# Binding a Mixed Apolar and Acidic Surface on Limonene-1,2-Epoxide Hydrolase

The site considered here, on limonene-1,2-epoxide hydrolase from Chloroflexota, sets hydrophobic side chains, a helix rich in alanine and glycine, and several carboxylates side by side. A binder must cover the apolar surface while providing partners for the polar groups it buries. The starting design is a 66-residue minibinder that presents two helices to this surface. All structures and outcomes below are computed predictions, and none has been tested experimentally.

Target sequence: MSDAEAVVNAFMAEFDAEHPDPDKLAAYFTDDAIYNNMPVDMPAAEGIEAISAALQGISQMTSRGWEVIHSASVGDIVLNERVDRFEIGGASVDVEVCGVFELRDGKIHRWRDYFDMASFQKQMPGG

Starting binder sequence: SDEELEELEELMEELYKEQRRMFEEFEEAREEGEEGVDPSDIFEMYFELQKRIIYLAKELRRLRRQ

The two are predicted to dock like this:
């Protein structure tokens, strides 16, 4: 396992807590990092202020653990296949994700998640 | 300016509180079996709040870098 993979896996493990601390999550990122949810019509979170805001939103949902299924790296680029497990409105929501991470100086510089938005919406209460 | 930064930070904190309260109210309504709450509307409002917060966070970064 590369050092880059180890950083990303440590970041994933923060979601073993039901409501991970957003400040601790943000510390994994460079000041000028970019986080993007590729299927969602939302702006990319550019810079640490926006990333902290996105992480705060994520941490308000109850995590049931984010499970890394496969992980691979080439240099400072890490890919993982995982399941992000949440509880929202009393319902279990499992989001199957392929993530792409770019590391810089031991921190996440770019994070892109690809997932099926229709599958996520079907699991949402009322959905 | 320092006043603009403080106002922006305060607005962002208010949006975070609104987002948190929204999830708390939704969870309480679902636990109590209330039927009048449409989950789609709640998540739509969540994503709209998140868009506004991210926009304000970009402006916060711009002001801090001046």
């Amino acid at each position: 396992m590369s050092d880059a993979e180890a950083v990303v896996n440590a970041f994933m493990a923060e979601f073993d807590a039901e409501h991970p601390d957003p400040d601790k999550l943000a510390a994994y990122f460079t000041d000028d990092a970019i986080y993007n949810n590729m299927p969602v019509d939302m702006p990319a979170a550019e810079g640490i202020e926006a990333i902290s805001a996105a992480l705060q939103g994520i941490s308000q949902m109850t995590s049931r653990g984010w499970e890394v299924i496969h992980s691979a790296s080439v240099g400072d680029i890490v890919l993982n296949e995982r399941v992000d497990r949440f509880e929202i409105g009393g319902a279990s929501v499992d989001v199957e994700v392929c993530g792409v991470f770019e590391l810089r100086d031991g921190k996440i510089h770019r994070w892109r998640d690809y997932f099926d938005m229709a599958s996520f919406q079907k699991q949402m209460p009322g959905g | 300016s320092d006043e603009e930064l403080e106002e922006l930070e305060e607005l962002m904190e208010e949006l975070y509180k609104e987002q948190r309260r929204m999830f708390e109210e939704f969870e309480e309504a679902r636990e109590e079996g209330e039927e009048g709450v449409d989950p789609s509307d709640i998540f739509e409002m969540y994503f709209e709040l998140q868009k506004r917060i991210i926009y304000l966070a970009k402006e916060l970064r711009r002001l801090r870098r001046q």

Every substitution is made in the binder. Each variant is built from, and compared with, the working design, meaning the best design up to that point.

## The central helix and the hydrophobic patch

The first variant combines R20E in helix 1 with Y46F in helix 2, and is expected to leave affinity about the same. Binder position 20 keeps its backbone hydrogen bond to target Q60. Without its hydroxyl, position 46 loses a hydrogen bond to the backbone of target G57, but its packing extends from G57 to I58 and M61. The added packing may offset the lost bond, although the paired substitutions cannot be separated here. Neither is kept.

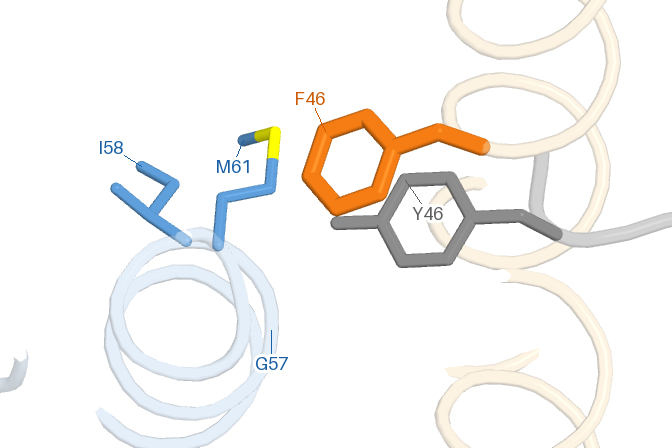
Close-up of Y46F beside target G57, I58 and M61, with the old side chain in gray, the new one in orange and target residues in blue. Dashes in these pictures mark polar contacts in a single prediction; the text follows the consensus of the predictions, so the two can differ.

S40T, near the start of helix 2, is expected to make little difference to affinity. The serine only grazes target P125 and G126, and the threonine only grazes Q121, so the extra methyl group seems to find little to bury. Serine stays.

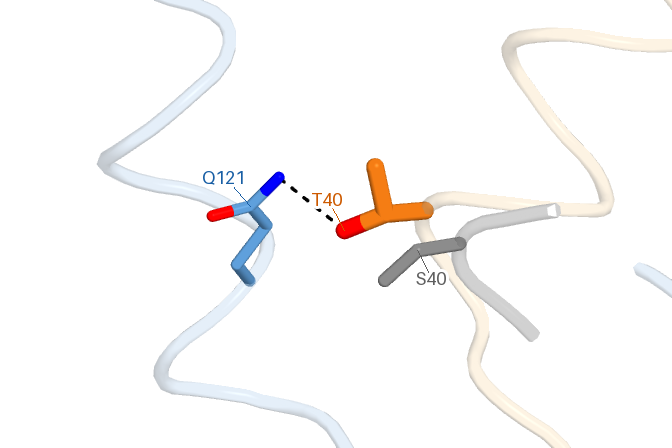
Close-up of S40T near target Q121, with the old binder laid onto the new pose.

F43M, a turn further along, is expected to enhance affinity. The phenylalanine packs against target I88 and M124; methionine keeps those contacts and also reaches F120. A flexible apolar chain may follow the contours of this hydrophobic patch more closely than a rigid ring. M43 enters the working design.

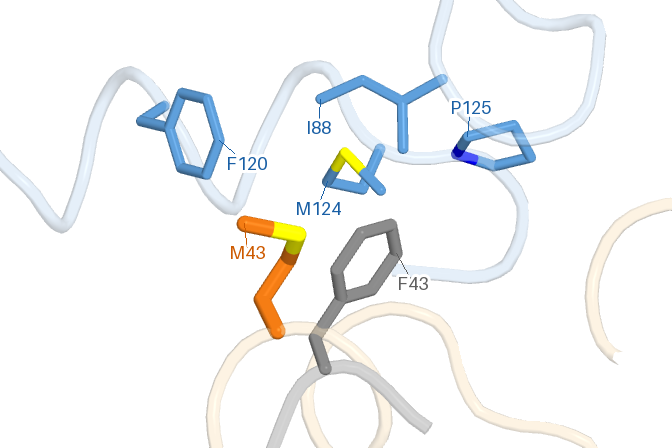
Close-up of F43M with target I88, F120, M124 and P125.

With Q50R, in the middle of helix 2, the design is expected to be a much weaker binder. The glutamine lies in light contact with target M42, A53, A54 and G57, whereas the arginine variant cannot be placed on the target with confidence. A plausible reading is that these largely apolar surroundings offer neither room nor a countercharge for a guanidinium group. Q50 is retained.

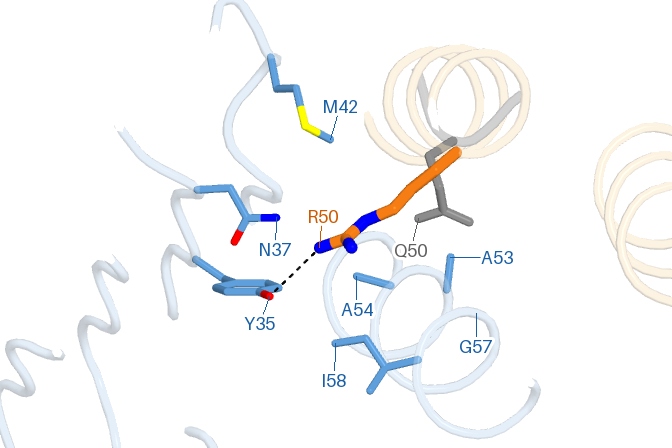
Close-up of Q50R among target Y35, N37, M42, A53, A54, G57 and I58.

P39L, at the start of helix 2, is expected to yield a stronger binder. Proline rests against target M124, while leucine reaches I88, V93, F120 and Q123. The longer, branched side chain probably buries more of the patch that binder M43 already touches. The working design now carries both L39 and M43.

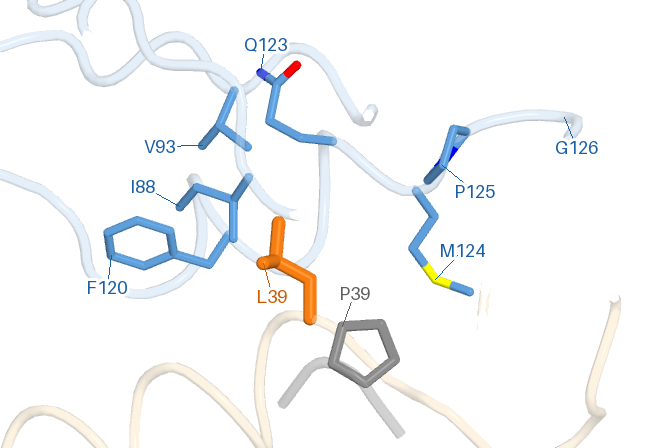
Close-up of P39L with target I88, V93, F120, Q123, M124, P125 and G126.

## The G89 loop and the acidic edge

F26D, in helix 1, is expected to reduce affinity sharply. The phenylalanine covers target I88 and G89, where a strand runs into a loop, and with aspartate the predicted pose becomes unreliable. The likely cost is twofold: a broad apolar surface is removed, and a charge that prefers water is set beside an isoleucine. F26 remains.

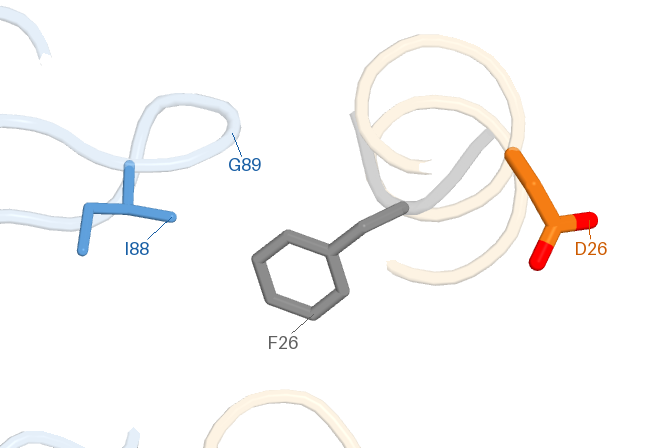
Close-up of F26D near target I88 and G89, with the variant laid onto the earlier design's pose.

Together, E27K in helix 1 and K58L in helix 2 are expected to enhance affinity. Binder position 27 packs on target G89 with either charge. Leucine at 58 gives up the lysine's salt bridge to target E46 but still packs against that residue. Elsewhere, binder F47 gains contact with target F115, and binder Q50 forms a hydrogen bond to the backbone of target A54. The benefit may come from this wider adjustment, and cannot be assigned to either substitution alone. Both are carried forward.

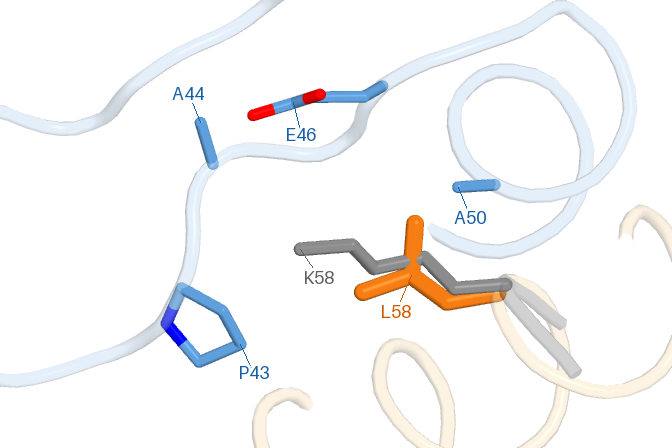
Close-up of K58L with target P43, A44, E46 and A50.

## The binding face of helix 2

The variant pairing Y46F with L60K is expected to be a far weaker binder. In the working design, binder Y46 now hydrogen-bonds to the backbone of target G57 and I58 and packs on G57 and M61, while binder L60 lies against target E49. The variant has no dependable predicted pose, so this comparison alone cannot show which change is responsible. Both are discarded.

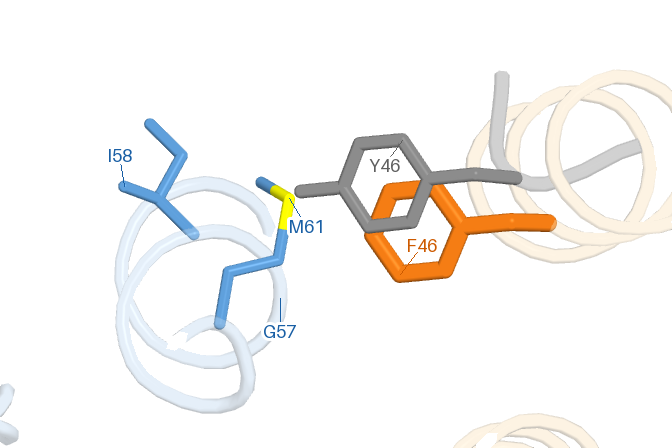
Close-up of Y46F, from the variant that also carries L60K, with target G57, I58 and M61.

Y46F alone is expected to reduce affinity greatly. The hydrogen bonds to the target backbone disappear, and the ring packs only on target G57. This differs from the first variant, in which F46 also reached target I58 and M61 and R20E was present. The hydroxyl's value therefore seems to depend on context: here no extra packing by the ring makes up for its loss. Y46 is kept.

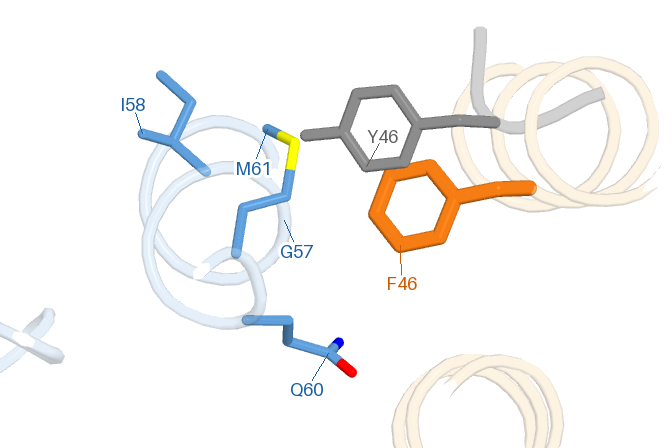
Close-up of Y46F with target G57, I58, Q60 and M61.

A much weaker binder is expected from L39Q. Leucine in the working design packs on target I88, V93, F120 and M124, but glutamine retains only M124, much as the original proline did. Binder Y46 also loses its hydrogen bonds to the target backbone. Because glutamine is similar in size to leucine, the position appears to need hydrophobic character as well as reach. Leucine stays.

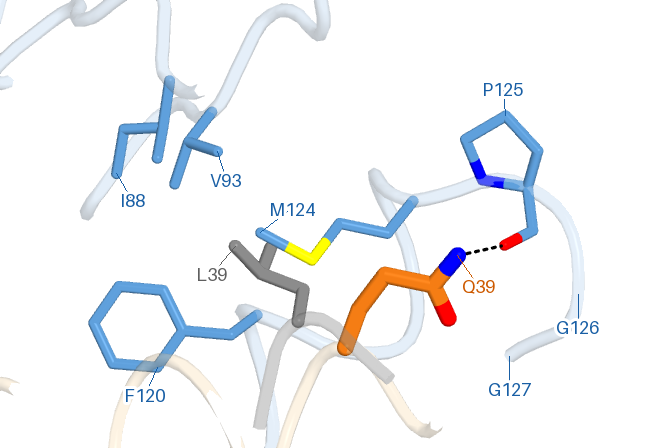
Close-up of L39Q with target I88, V93, F120, M124, P125, G126 and G127.

R61Y, near the end of helix 2, is expected to reduce affinity severely. The arginine forms salt bridges with target D31 and E49, hydrogen-bonds to the D31 backbone, and packs on G47 and E49. With tyrosine, no binding arrangement is predicted with confidence, presumably because a neutral ring cannot bridge the carboxylates. R61 is retained.

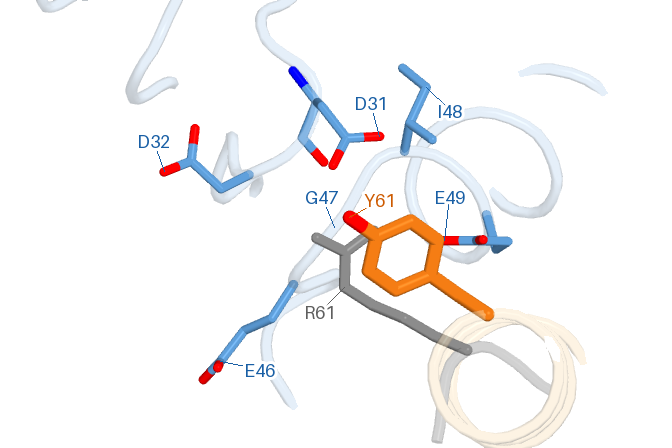
Close-up of R61Y near target D31, D32, E46, G47, I48 and E49, with the variant laid onto the earlier design's pose.

## The ends of helix 2 and the length of helix 1

For S40G, expected affinity is essentially unchanged. The serine by now packs on target F120 and Q121, which glycine only brushes. Taken with the threonine result, this suggests that the side chain contributes little. The substitution is not adopted.

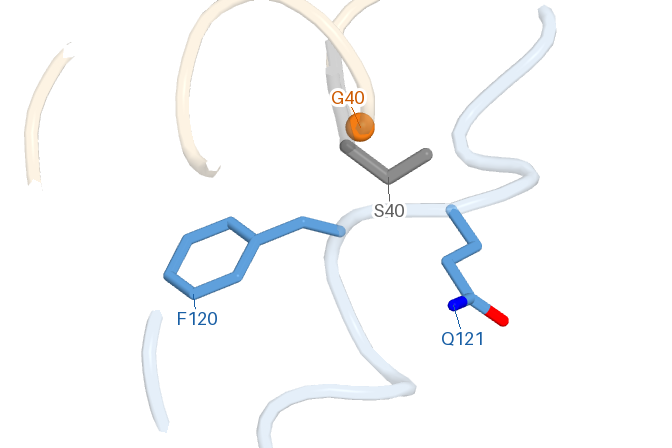
Close-up of S40G with target F120 and Q121.

L60K alone is expected to bind about as well as the working design. Leucine packs on target E49, whereas lysine scarcely meets it and forms no salt bridge despite the complementary charge. This tolerance points to Y46F as the main cause of the predicted loss when the two are combined. L60 stays.

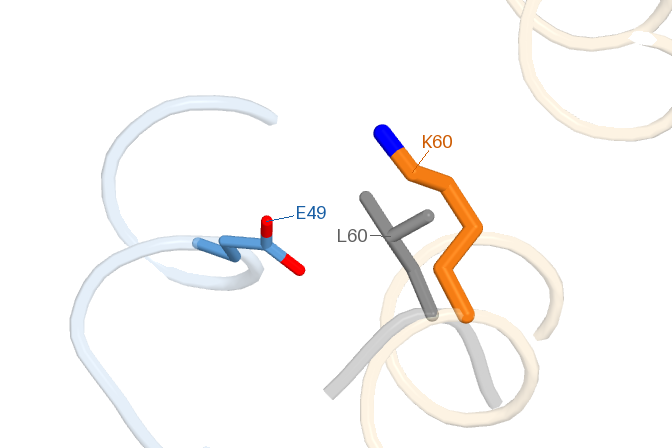
Close-up of L60K with target E49.

E13Q, in helix 1, is expected to have no appreciable effect on affinity. Acid and amide alike make only glancing contact with target Q56, so the charge probably matters little at this margin. The working design keeps E13.

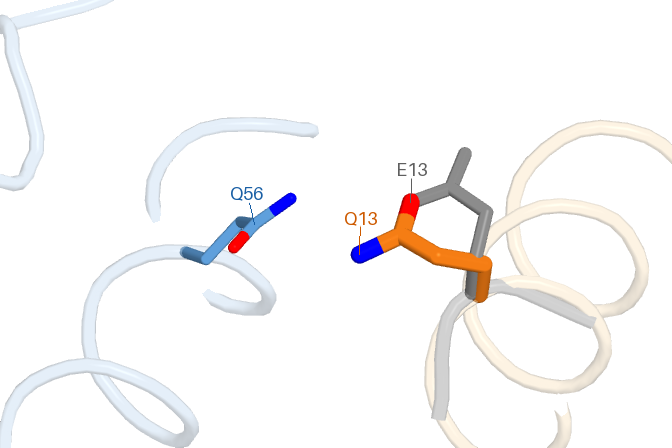
Close-up of E13Q with target Q56.

Combining E18Q in helix 1 with S40G leaves expected affinity where it was. Binder position 18 has no consistent target contact in either form, and G40 again loosens the packing on target F120 and Q121, as it does alone. Neither is taken up.

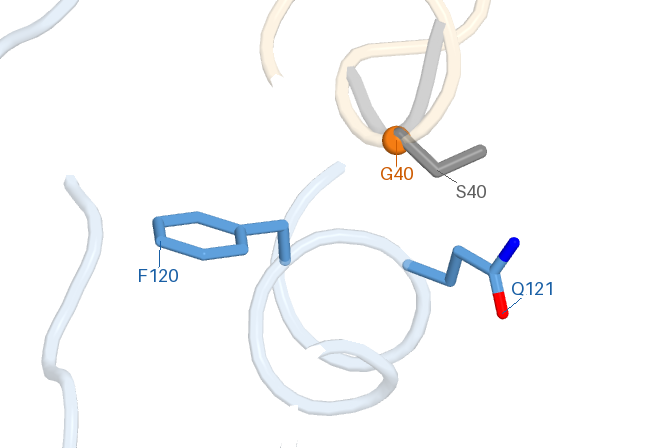
Close-up of S40G, from the variant that also carries E18Q, with target F120 and Q121.

Y16Q, in helix 1, is expected to give a considerably weaker binder. The tyrosine lies along target A53, Q56 and Q60 and hydrogen-bonds to the A53 backbone. Glutamine makes a hydrogen bond to target Q56 but loses the packing, which suggests that a polar contact alone cannot replace a ring lying against the helix. Y16 is kept.

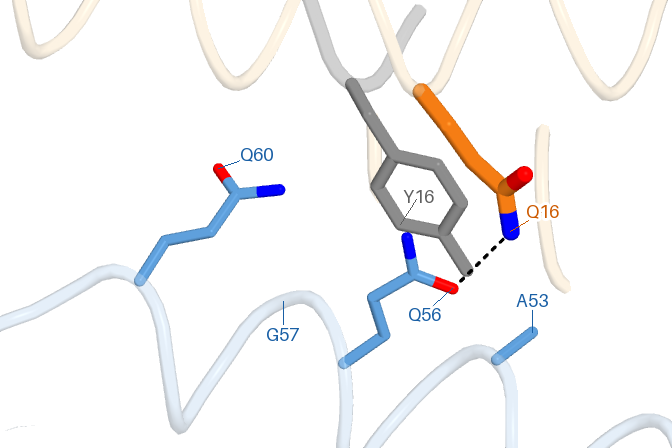
Close-up of Y16Q with target A53, Q56, G57 and Q60.

## The resulting interface

The best design overall carries E27K, P39L, F43M and K58L. It is expected to be a far stronger binder than the starting design, and its interface is predicted with confidence.

Final binder sequence: SDEELEELEELMEELYKEQRRMFEEFKEAREEGEEGVDLSDIMEMYFELQKRIIYLALELRRLRRQ

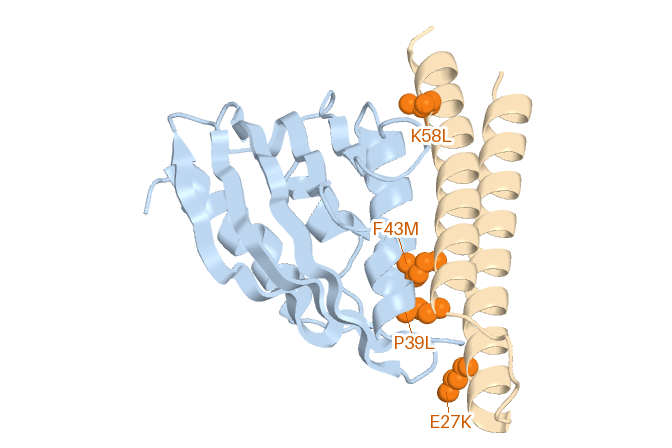
The whole final complex, with the target in pale blue, the binder in pale orange and the side chains that differ from the start as orange spheres.

The predictions favor apolar side chains on the patch formed by target I88, V93, F120 and M124: leucine at binder position 39, flexible methionine at 43 and phenylalanine at 26. Along the target helix from A53 to Q60, they favor tyrosines at binder positions 16 and 46, which combine packing with hydrogen bonds to the backbone, and glutamine over arginine at 50. At the acidic edge, they favor arginine at binder position 61 to bridge target D31 and E49. Binder K27 and L58 are supported only as a pair, while positions 13, 18, 40 and 60 tolerate the substitutions tried.

The changes to avoid, on these predictions, are polar or charged groups on the hydrophobic patch, a large cation at binder position 50, loss of the ring at 16 or the charge at 61, and removal of the hydroxyl at 46 once the surrounding interface relies on it.